Designing a minibinder for a DUF600 family protein

The target is a DUF600 family protein from Pseudomonadota.

Target sequence: MFTDDQIIYQQIGKLLWSITPFDALEVIYIGMFYDDMKQAGAHWINKDNGEESFYSGFDNPIEQIEDNINTLLEQLQKCTIFKNEPWTHCHISLSDSGKLNMRFAYIPEDDSWPNLFMKGISDLTEDEAENVYSVPREIWEERVRLKNQTF

Starting binder: KRLFLFVTRIESKNVDKLIDQAIKTARKVALLIRATYGEDVEIKMTFELGGIKIEVNPDPEEAKKKLREIAKKNPNIRKIRLIVEAEEK

Modelled complex:
Amino acid sequence: MFTDDQIIYQQIGKLLWSITPFDALEVIYIGMFYDDMKQAGAHWINKDNGEESFYSGFDNPIEQIEDNINTLLEQLQKCTIFKNEPWTHCHISLSDSGKLNMRFAYIPEDDSWPNLFMKGISDLTEDEAENVYSVPREIWEERVRLKNQTF
Amino acid sequence: KRLFLFVTRIESKNVDKLIDQAIKTARKVALLIRATYGEDVEIKMTFELGGIKIEVNPDPEEAKKKLREIAKKNPNIRKIRLIVEAEEK
Repeated sequence: MFTDDQIIYQQIGKLLWSITPFDALEVIYIGMFYDDMKQAGAHWINKDNGEESFYSGFDNPIEQIEDNINTLLEQLQKCTIFKNEPWTHCHISLSDSGKLNMRFAYIPEDDSWPNLFMKGISDLTEDEAENVYSVPREIWEERVRLKNQTF
Repeated sequence: KRLFLFVTRIESKNVDKLIDQAIKTARKVALLIRATYGEDVEIKMTFELGGIKIEVNPDPEEAKKKLREIAKKNPNIRKIRLIVEAEEK
């Protein structure tokens, strides 16, 4: 018998496959899920490793699929396997061969940054923060300082 | 020529959180665009809240007052969409 999380993984995989373009190398779903706010969506990788959007302006032809995936991910957050390992962020990839990879991270809301996947600001080296993610030095220093504080 | 496109959808029961998160995201994406492409690009930001589109360039704070006004008239809105684009000047 499949566990509740394994049933959810299978359902997410089917939904992602249903939107996979014929010439895609990979479909990627990135999500951020806090108690009272979520931000998530899919994009895909073309044969030249270029990133592609499913949107046409404000037209989102996959909106219902994204809604269904979000519901499943919220259910997944509540599975018992995550009781002692909570998460807020996920990165899901489905390859053109049907291989599903799921990664999860816990990132406090104040430690998040755009295009920073599966790490918080405070997890960056000084060089990564400045030269890769363009995090202002003042913000990076404050997040690192707060991470190092204990009672 | 469009060099960059970022599209996201944010959902919350609290419409003020929708606005705040969208503006925070837009500001961070604009920083990334400037770090990547410098000053030779034009940045355009479009917010859709309650079916109403607000376009600003390049400072997302310019949209805040209008977005807050929309939220006052319809506090049951639960989604905001954001598009950030960069084009060659």

All structures and effects described here come from a structure prediction model, and real binding may differ.

What happens when the binder's first helix receives the substitution K28E? Predicted binding is stronger. The lysine lay against the target's W113 and P114 and hydrogen bonded to the backbone of its S112. Glutamate keeps the packing but gives up that bond, so the contacts alone do not explain the gain. This design becomes the baseline, against which new trials are compared.

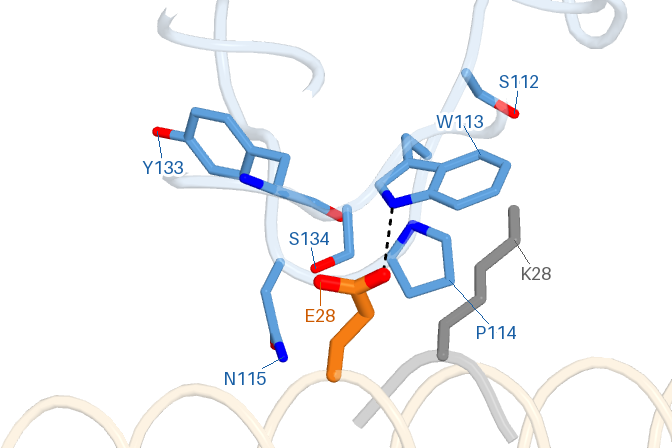
K28E beside the target's S112, W113 and P114, with the old side chain gray, the new one orange and target residues blue. Throughout, dashed lines are the polar contacts of just the one model drawn; a bond that most other predictions lack is treated as absent in the text.

Does T36K, further along that helix, make a difference? Predicted affinity is about the same. The threonine had no lasting contact with the target, and the lysine only grazes the target's S134, probably too little to matter. The baseline stays.

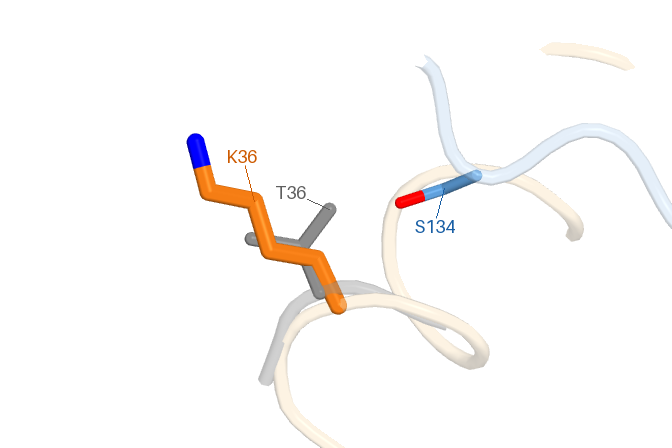
T36K and the target's S134, with the old binder laid onto the new pose.

How about K53R, on the binder's third strand? It is predicted to bind about as well, and is not kept. Both residues rest on the target's F58, and their long, positively charged side chains seem interchangeable against this ring.

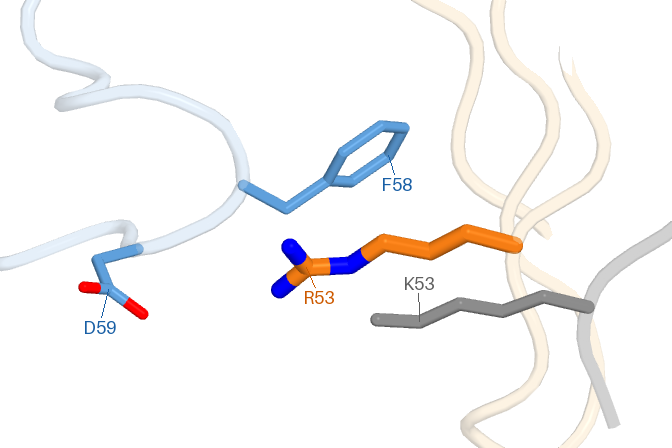
K53R near the target's F58 and D59.

What do V7F and S12H do together on the first strand? The pair is predicted to impair binding. Phenylalanine keeps valine's contact with the target's Y55 and also reaches its F58. Histidine sits against the target's D36 and M37 but lacks serine's hydrogen bond to the D36 backbone, and the binder's K17 loses its salt bridges to the target's D36 and E109. Position 12 may be responsible, though this trial cannot separate the substitutions. Both are dropped.

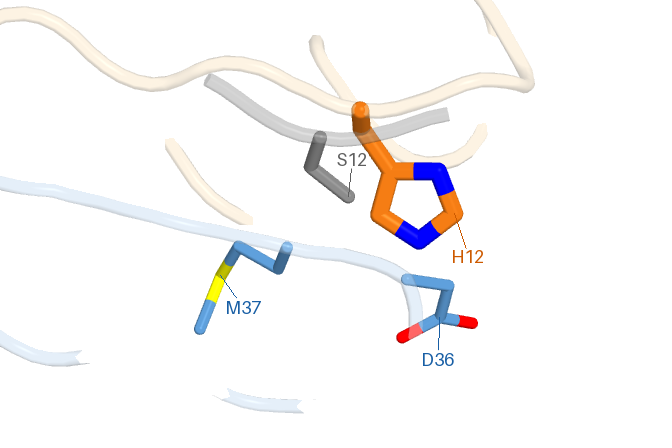
S12H beside the target's D36 and M37.

What follows from T8M on the first strand with K17E on the first helix? By the model, this design is far less likely to bind, and it is discarded. In the baseline, the binder's T8 hydrogen bonds to the target's Q39, while its K17 pairs with the target's acidic D36 and E109. The variant cannot be placed reliably, so its contacts are unknown. Repulsion from the new glutamate is plausible, but the methionine may contribute too.

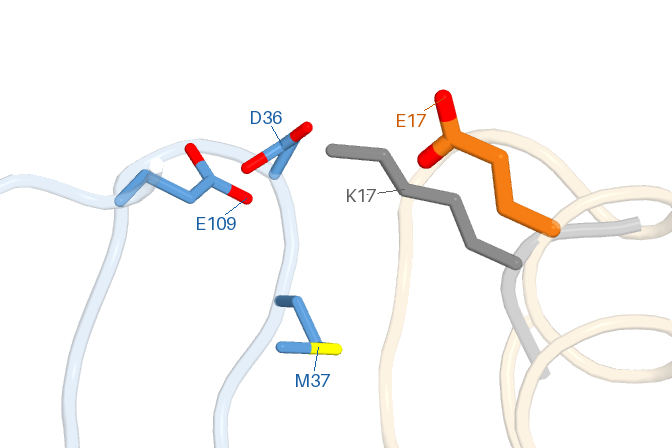
K17E with the target's D36, M37 and E109.

How does the binder fare with R9L on the first strand and L31R on the first helix? Predicted binding is weaker. Arginine at position 9 formed salt bridges with E63 and D67 on a target helix, whereas leucine merely brushes the target's K38, Q39 and A40. At position 31, where leucine had no stable contact, arginine reaches the target's S134. That gain seems too small to offset the lost charge pairing, and neither substitution is kept.

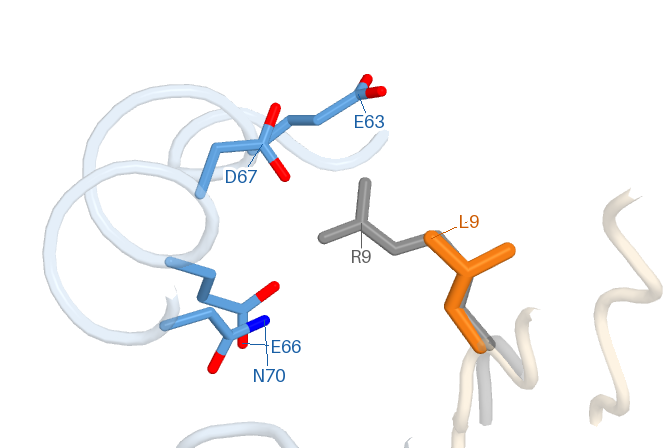
R9L near the target's E63, E66, D67 and N70.

What is the effect of V7E on the first strand? Predicted affinity is essentially unchanged. Glutamate lies against the target's Y55, as valine did, and adds a hydrogen bond to the target's S53. The position appears to tolerate a charge without profiting from it, so valine stays.

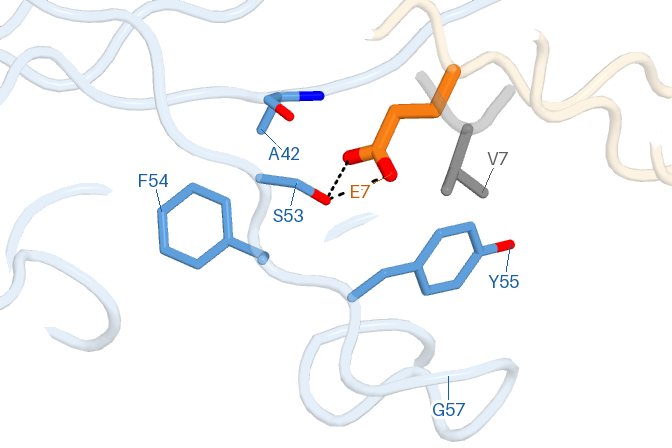
V7E beside the target's S53 and Y55.

And R9K, combined with L82K on the fourth strand? This design is predicted to bind worse and is set aside. Lysine at position 9 preserves the salt bridges to the target's E63 and D67. Position 82 loses a faint contact with the target's F58, and the binder's E11 loses its salt bridge to the target's K38. Arginine's broader charged group may suit the site better, or the lysine at 82 may unsettle the binder's fold.

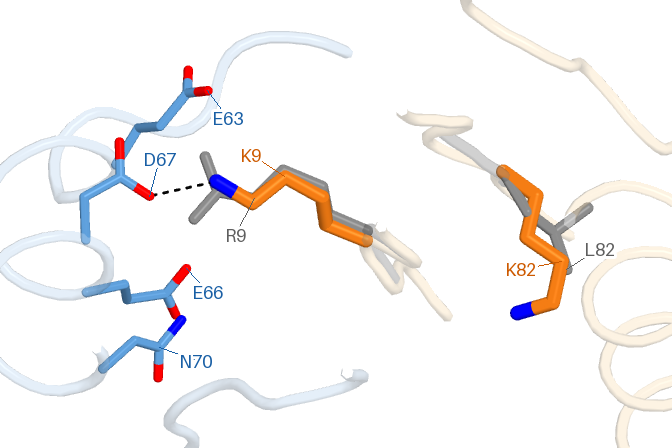
R9K and L82K, with the target's E63, E66, D67 and N70.

What comes of F6M on the first strand plus E48R on the second? Predicted binding hardly changes. Position 6 gives up only a glancing contact with the target's N115, and arginine leans on the target's F58 as glutamate did. The reversed charge finds no salt bridge, which may be why little happens. The baseline is retained.

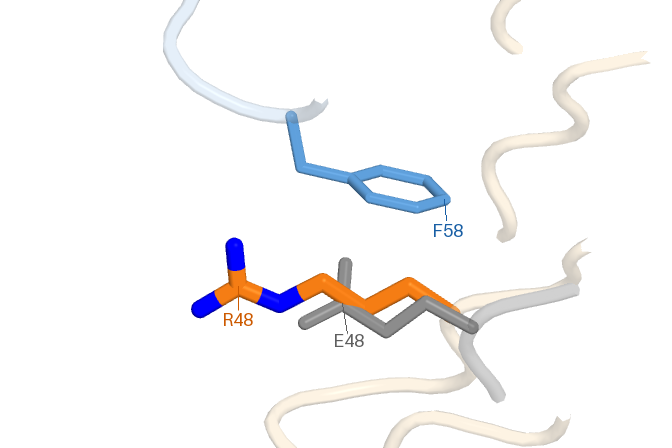
E48R beside the target's F58.

What does S12Y do on the first strand? Predicted affinity is much lower. Like histidine earlier, tyrosine touches the target's D36 and M37 but loses the hydrogen bond to the D36 backbone, and again the binder's K17 parts from D36. The binder's I10 also leaves the target's M37, and new bonds from the binder's K13 evidently do not compensate. Since this substitution stands alone, it suggests that position 12 needs a small side chain. Serine stays.

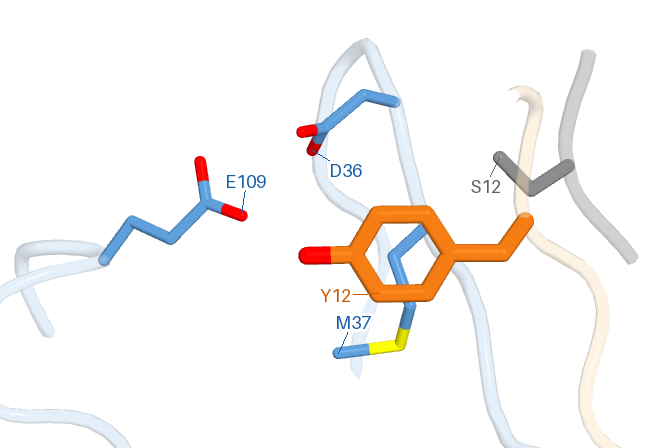
S12Y with the target's D36, M37 and E109.

What if L5F on the first strand accompanies K53L on the third? Together they are predicted to improve binding. Leucine at position 5 only skimmed the target's Y55, while the larger phenylalanine settles against the target's S53. At the binder's position 53, leucine replaces lysine on the target's F58, a natural partner for a nonpolar side chain. Better packing may explain the gain, which comes even though the binder's K17 lets go of the target's D36. Neither substitution can be credited alone, and both enter the baseline.

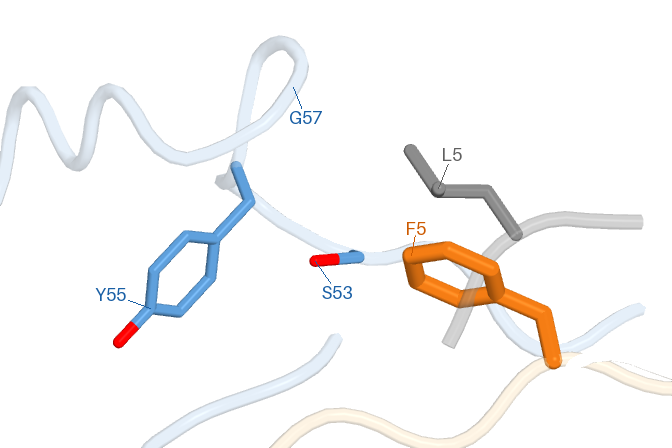
L5F near the target's S53, Y55 and G57.

How does E48K play out on the second strand? Predicted binding is weaker, so it is not adopted. In this baseline the glutamate has no persistent target contact, and lysine only brushes the target's F58 and D59. These contacts do not explain the loss. Nor is charge an obvious answer, since arginine was tolerated here alongside F6M in the previous baseline.

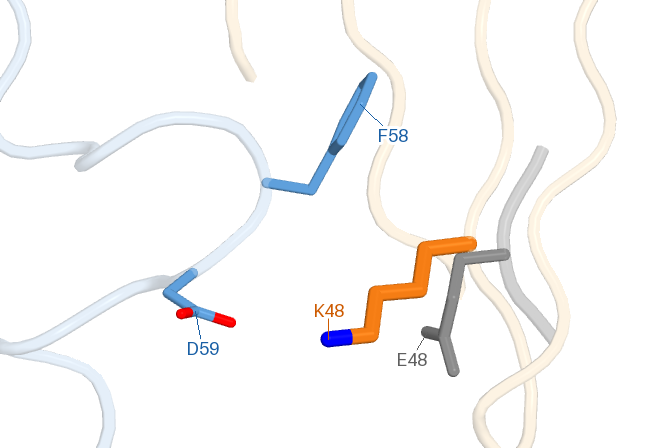
E48K near the target's F58 and D59.

What about R9N on the first strand? The model makes this design less likely to bind. Asparagine keeps the backbone hydrogen bond to the target's A40 and gains a hydrogen bond to its Y55, but the salt bridges to its E63 and D67 disappear. A short, neutral side chain seems a poor exchange for arginine at this acidic patch, and arginine remains.

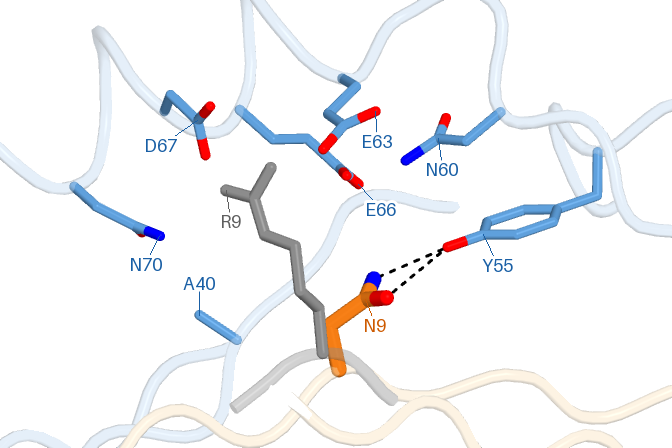
R9N among the target's A40, Y55, E63, E66 and D67.

Where does R9D lead when paired with K79V on the fourth strand? It is predicted to bind far worse. Both original residues formed salt bridges with the target's E63 and D67. Now valine makes no lasting contact, aspartate hydrogen bonds to the target's Y55 but sits near its like-charged E66, and the binder shifts position. Lost attraction and added repulsion probably combine, though each substitution's share is unknown. The pair is rejected.

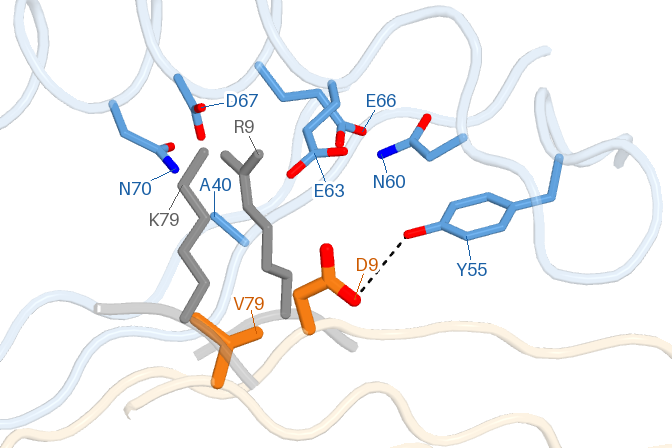
R9D and K79V with the target's Y55, E63, E66 and D67.

Does E87K, on the fourth strand, alter anything? Predicted affinity stays about level. Neither side chain engages the target, which likely explains why reversing the charge matters so little. The baseline keeps its glutamate.

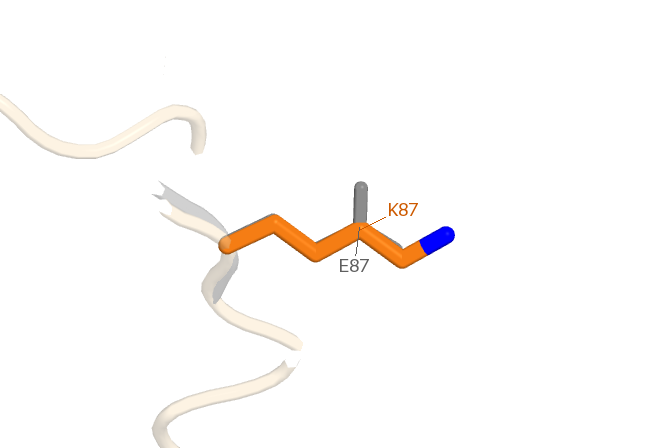
E87K with the old binder laid onto the new pose and no target residue close enough to draw.

What results from T8I on the first strand and I83M on the fourth? Predicted binding is stronger. Isoleucine stays against the target's Q39, though without threonine's hydrogen bond. The longer, flexible methionine keeps position 83 on the target's F58 and extends to its G57, and the binder's F5 now also meets the target's Y55 and G57. This wider packing may outweigh the loss of several polar contacts, including the bond between the binder's Q21 and the target's Q39. Both substitutions join the baseline, their separate effects untested.

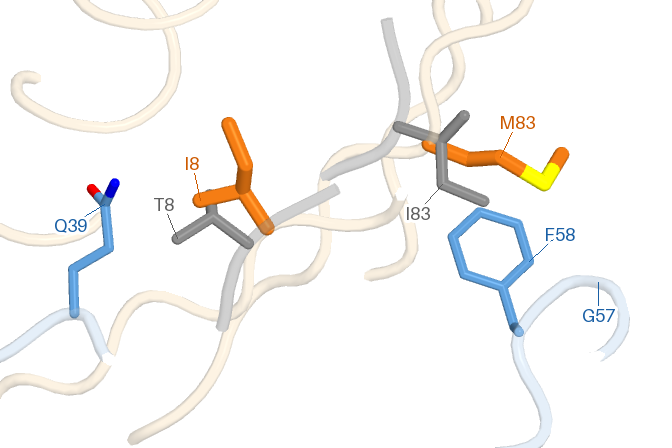
T8I and I83M with the target's Q39, G57 and F58.

How do F5L on the first strand and E87I on the fourth turn out? Predicted affinity is far lower, and the baseline stands. Phenylalanine covered the target's S53, Y55 and G57, and leucine holds none of them. Position 87 stays clear of the target and earlier tolerated lysine, so the missing ring is the likelier cause, although isoleucine could have an effect of its own.

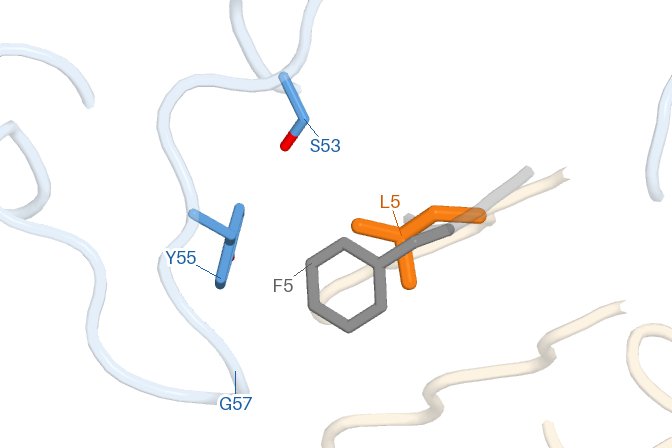
F5L near the target's S53, Y55 and G57.

What does Q21H bring to the first helix? It is predicted to improve binding and is carried forward. Glutamine rested on the target's M37. Histidine keeps that contact, reaches the target's P114 and restores a hydrogen bond to its Q39. A ring that can both pack and hydrogen bond seems well suited to this mixed surface. Nearby, the binder's K24 now touches P114, and its E28 hydrogen bonds to the target's W113.

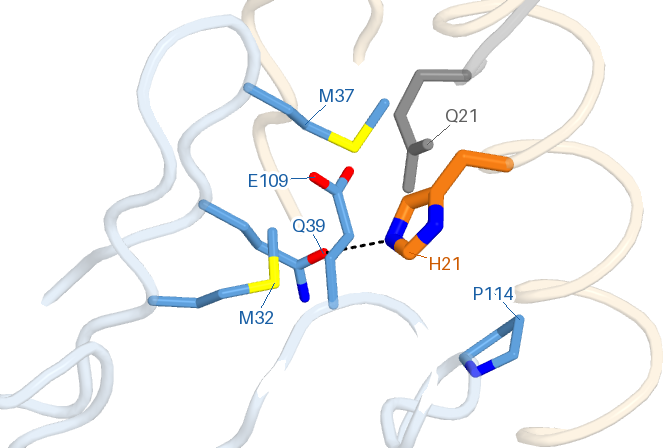
Q21H among the target's M37, Q39 and P114.

The best design overall carries L5F, T8I, Q21H, K28E, K53L and I83M. It is predicted to bind far better than the starting binder, and its interface is modelled with confidence.

Final sequence: KRLFFFVIRIESKNVDKLIDHAIKTAREVALLIRATYGEDVEIKMTFELGGILIEVNPDPEEAKKKLREIAKKNPNIRKIRLMVEAEEK

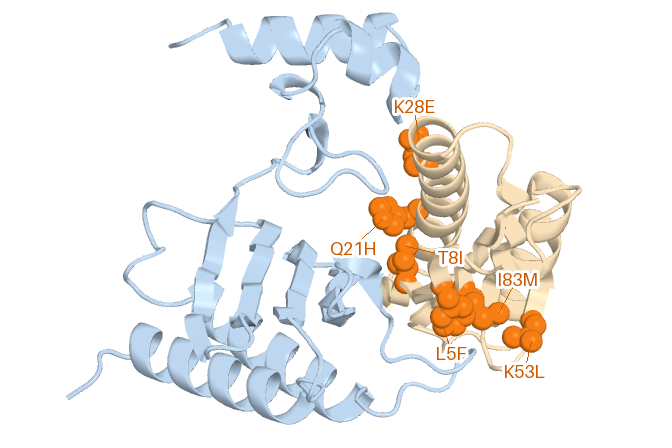
The final complex, with the target pale blue, the binder pale orange and the side chains that differ from the start as orange spheres.

For this target, the predictions favor broad nonpolar packing around its Y55, G57 and F58, supplied by the binder's F5, V7, L53 and M83. They favor positive charge facing the target's E63 and D67, with arginine at binder position 9 and lysine nearby at 79. Along the target's D36 to Q39, the preferred design places I8 and I10 for packing, E11 for backbone pairing, a small hydrogen-bonding serine at 12 and K17 beside the acidic residues. On the binder's helix, histidine at 21 links the target's M37, Q39 and P114, and glutamate at 28 is preferred to lysine against its W113.

The predictions argue against bulky rings at binder position 12, replacing the arginine at 9, and lysine at 48. With less certainty, because these substitutions came in pairs, they also discourage giving up the ring at 5, putting an acid at 17 or removing the charge at 79.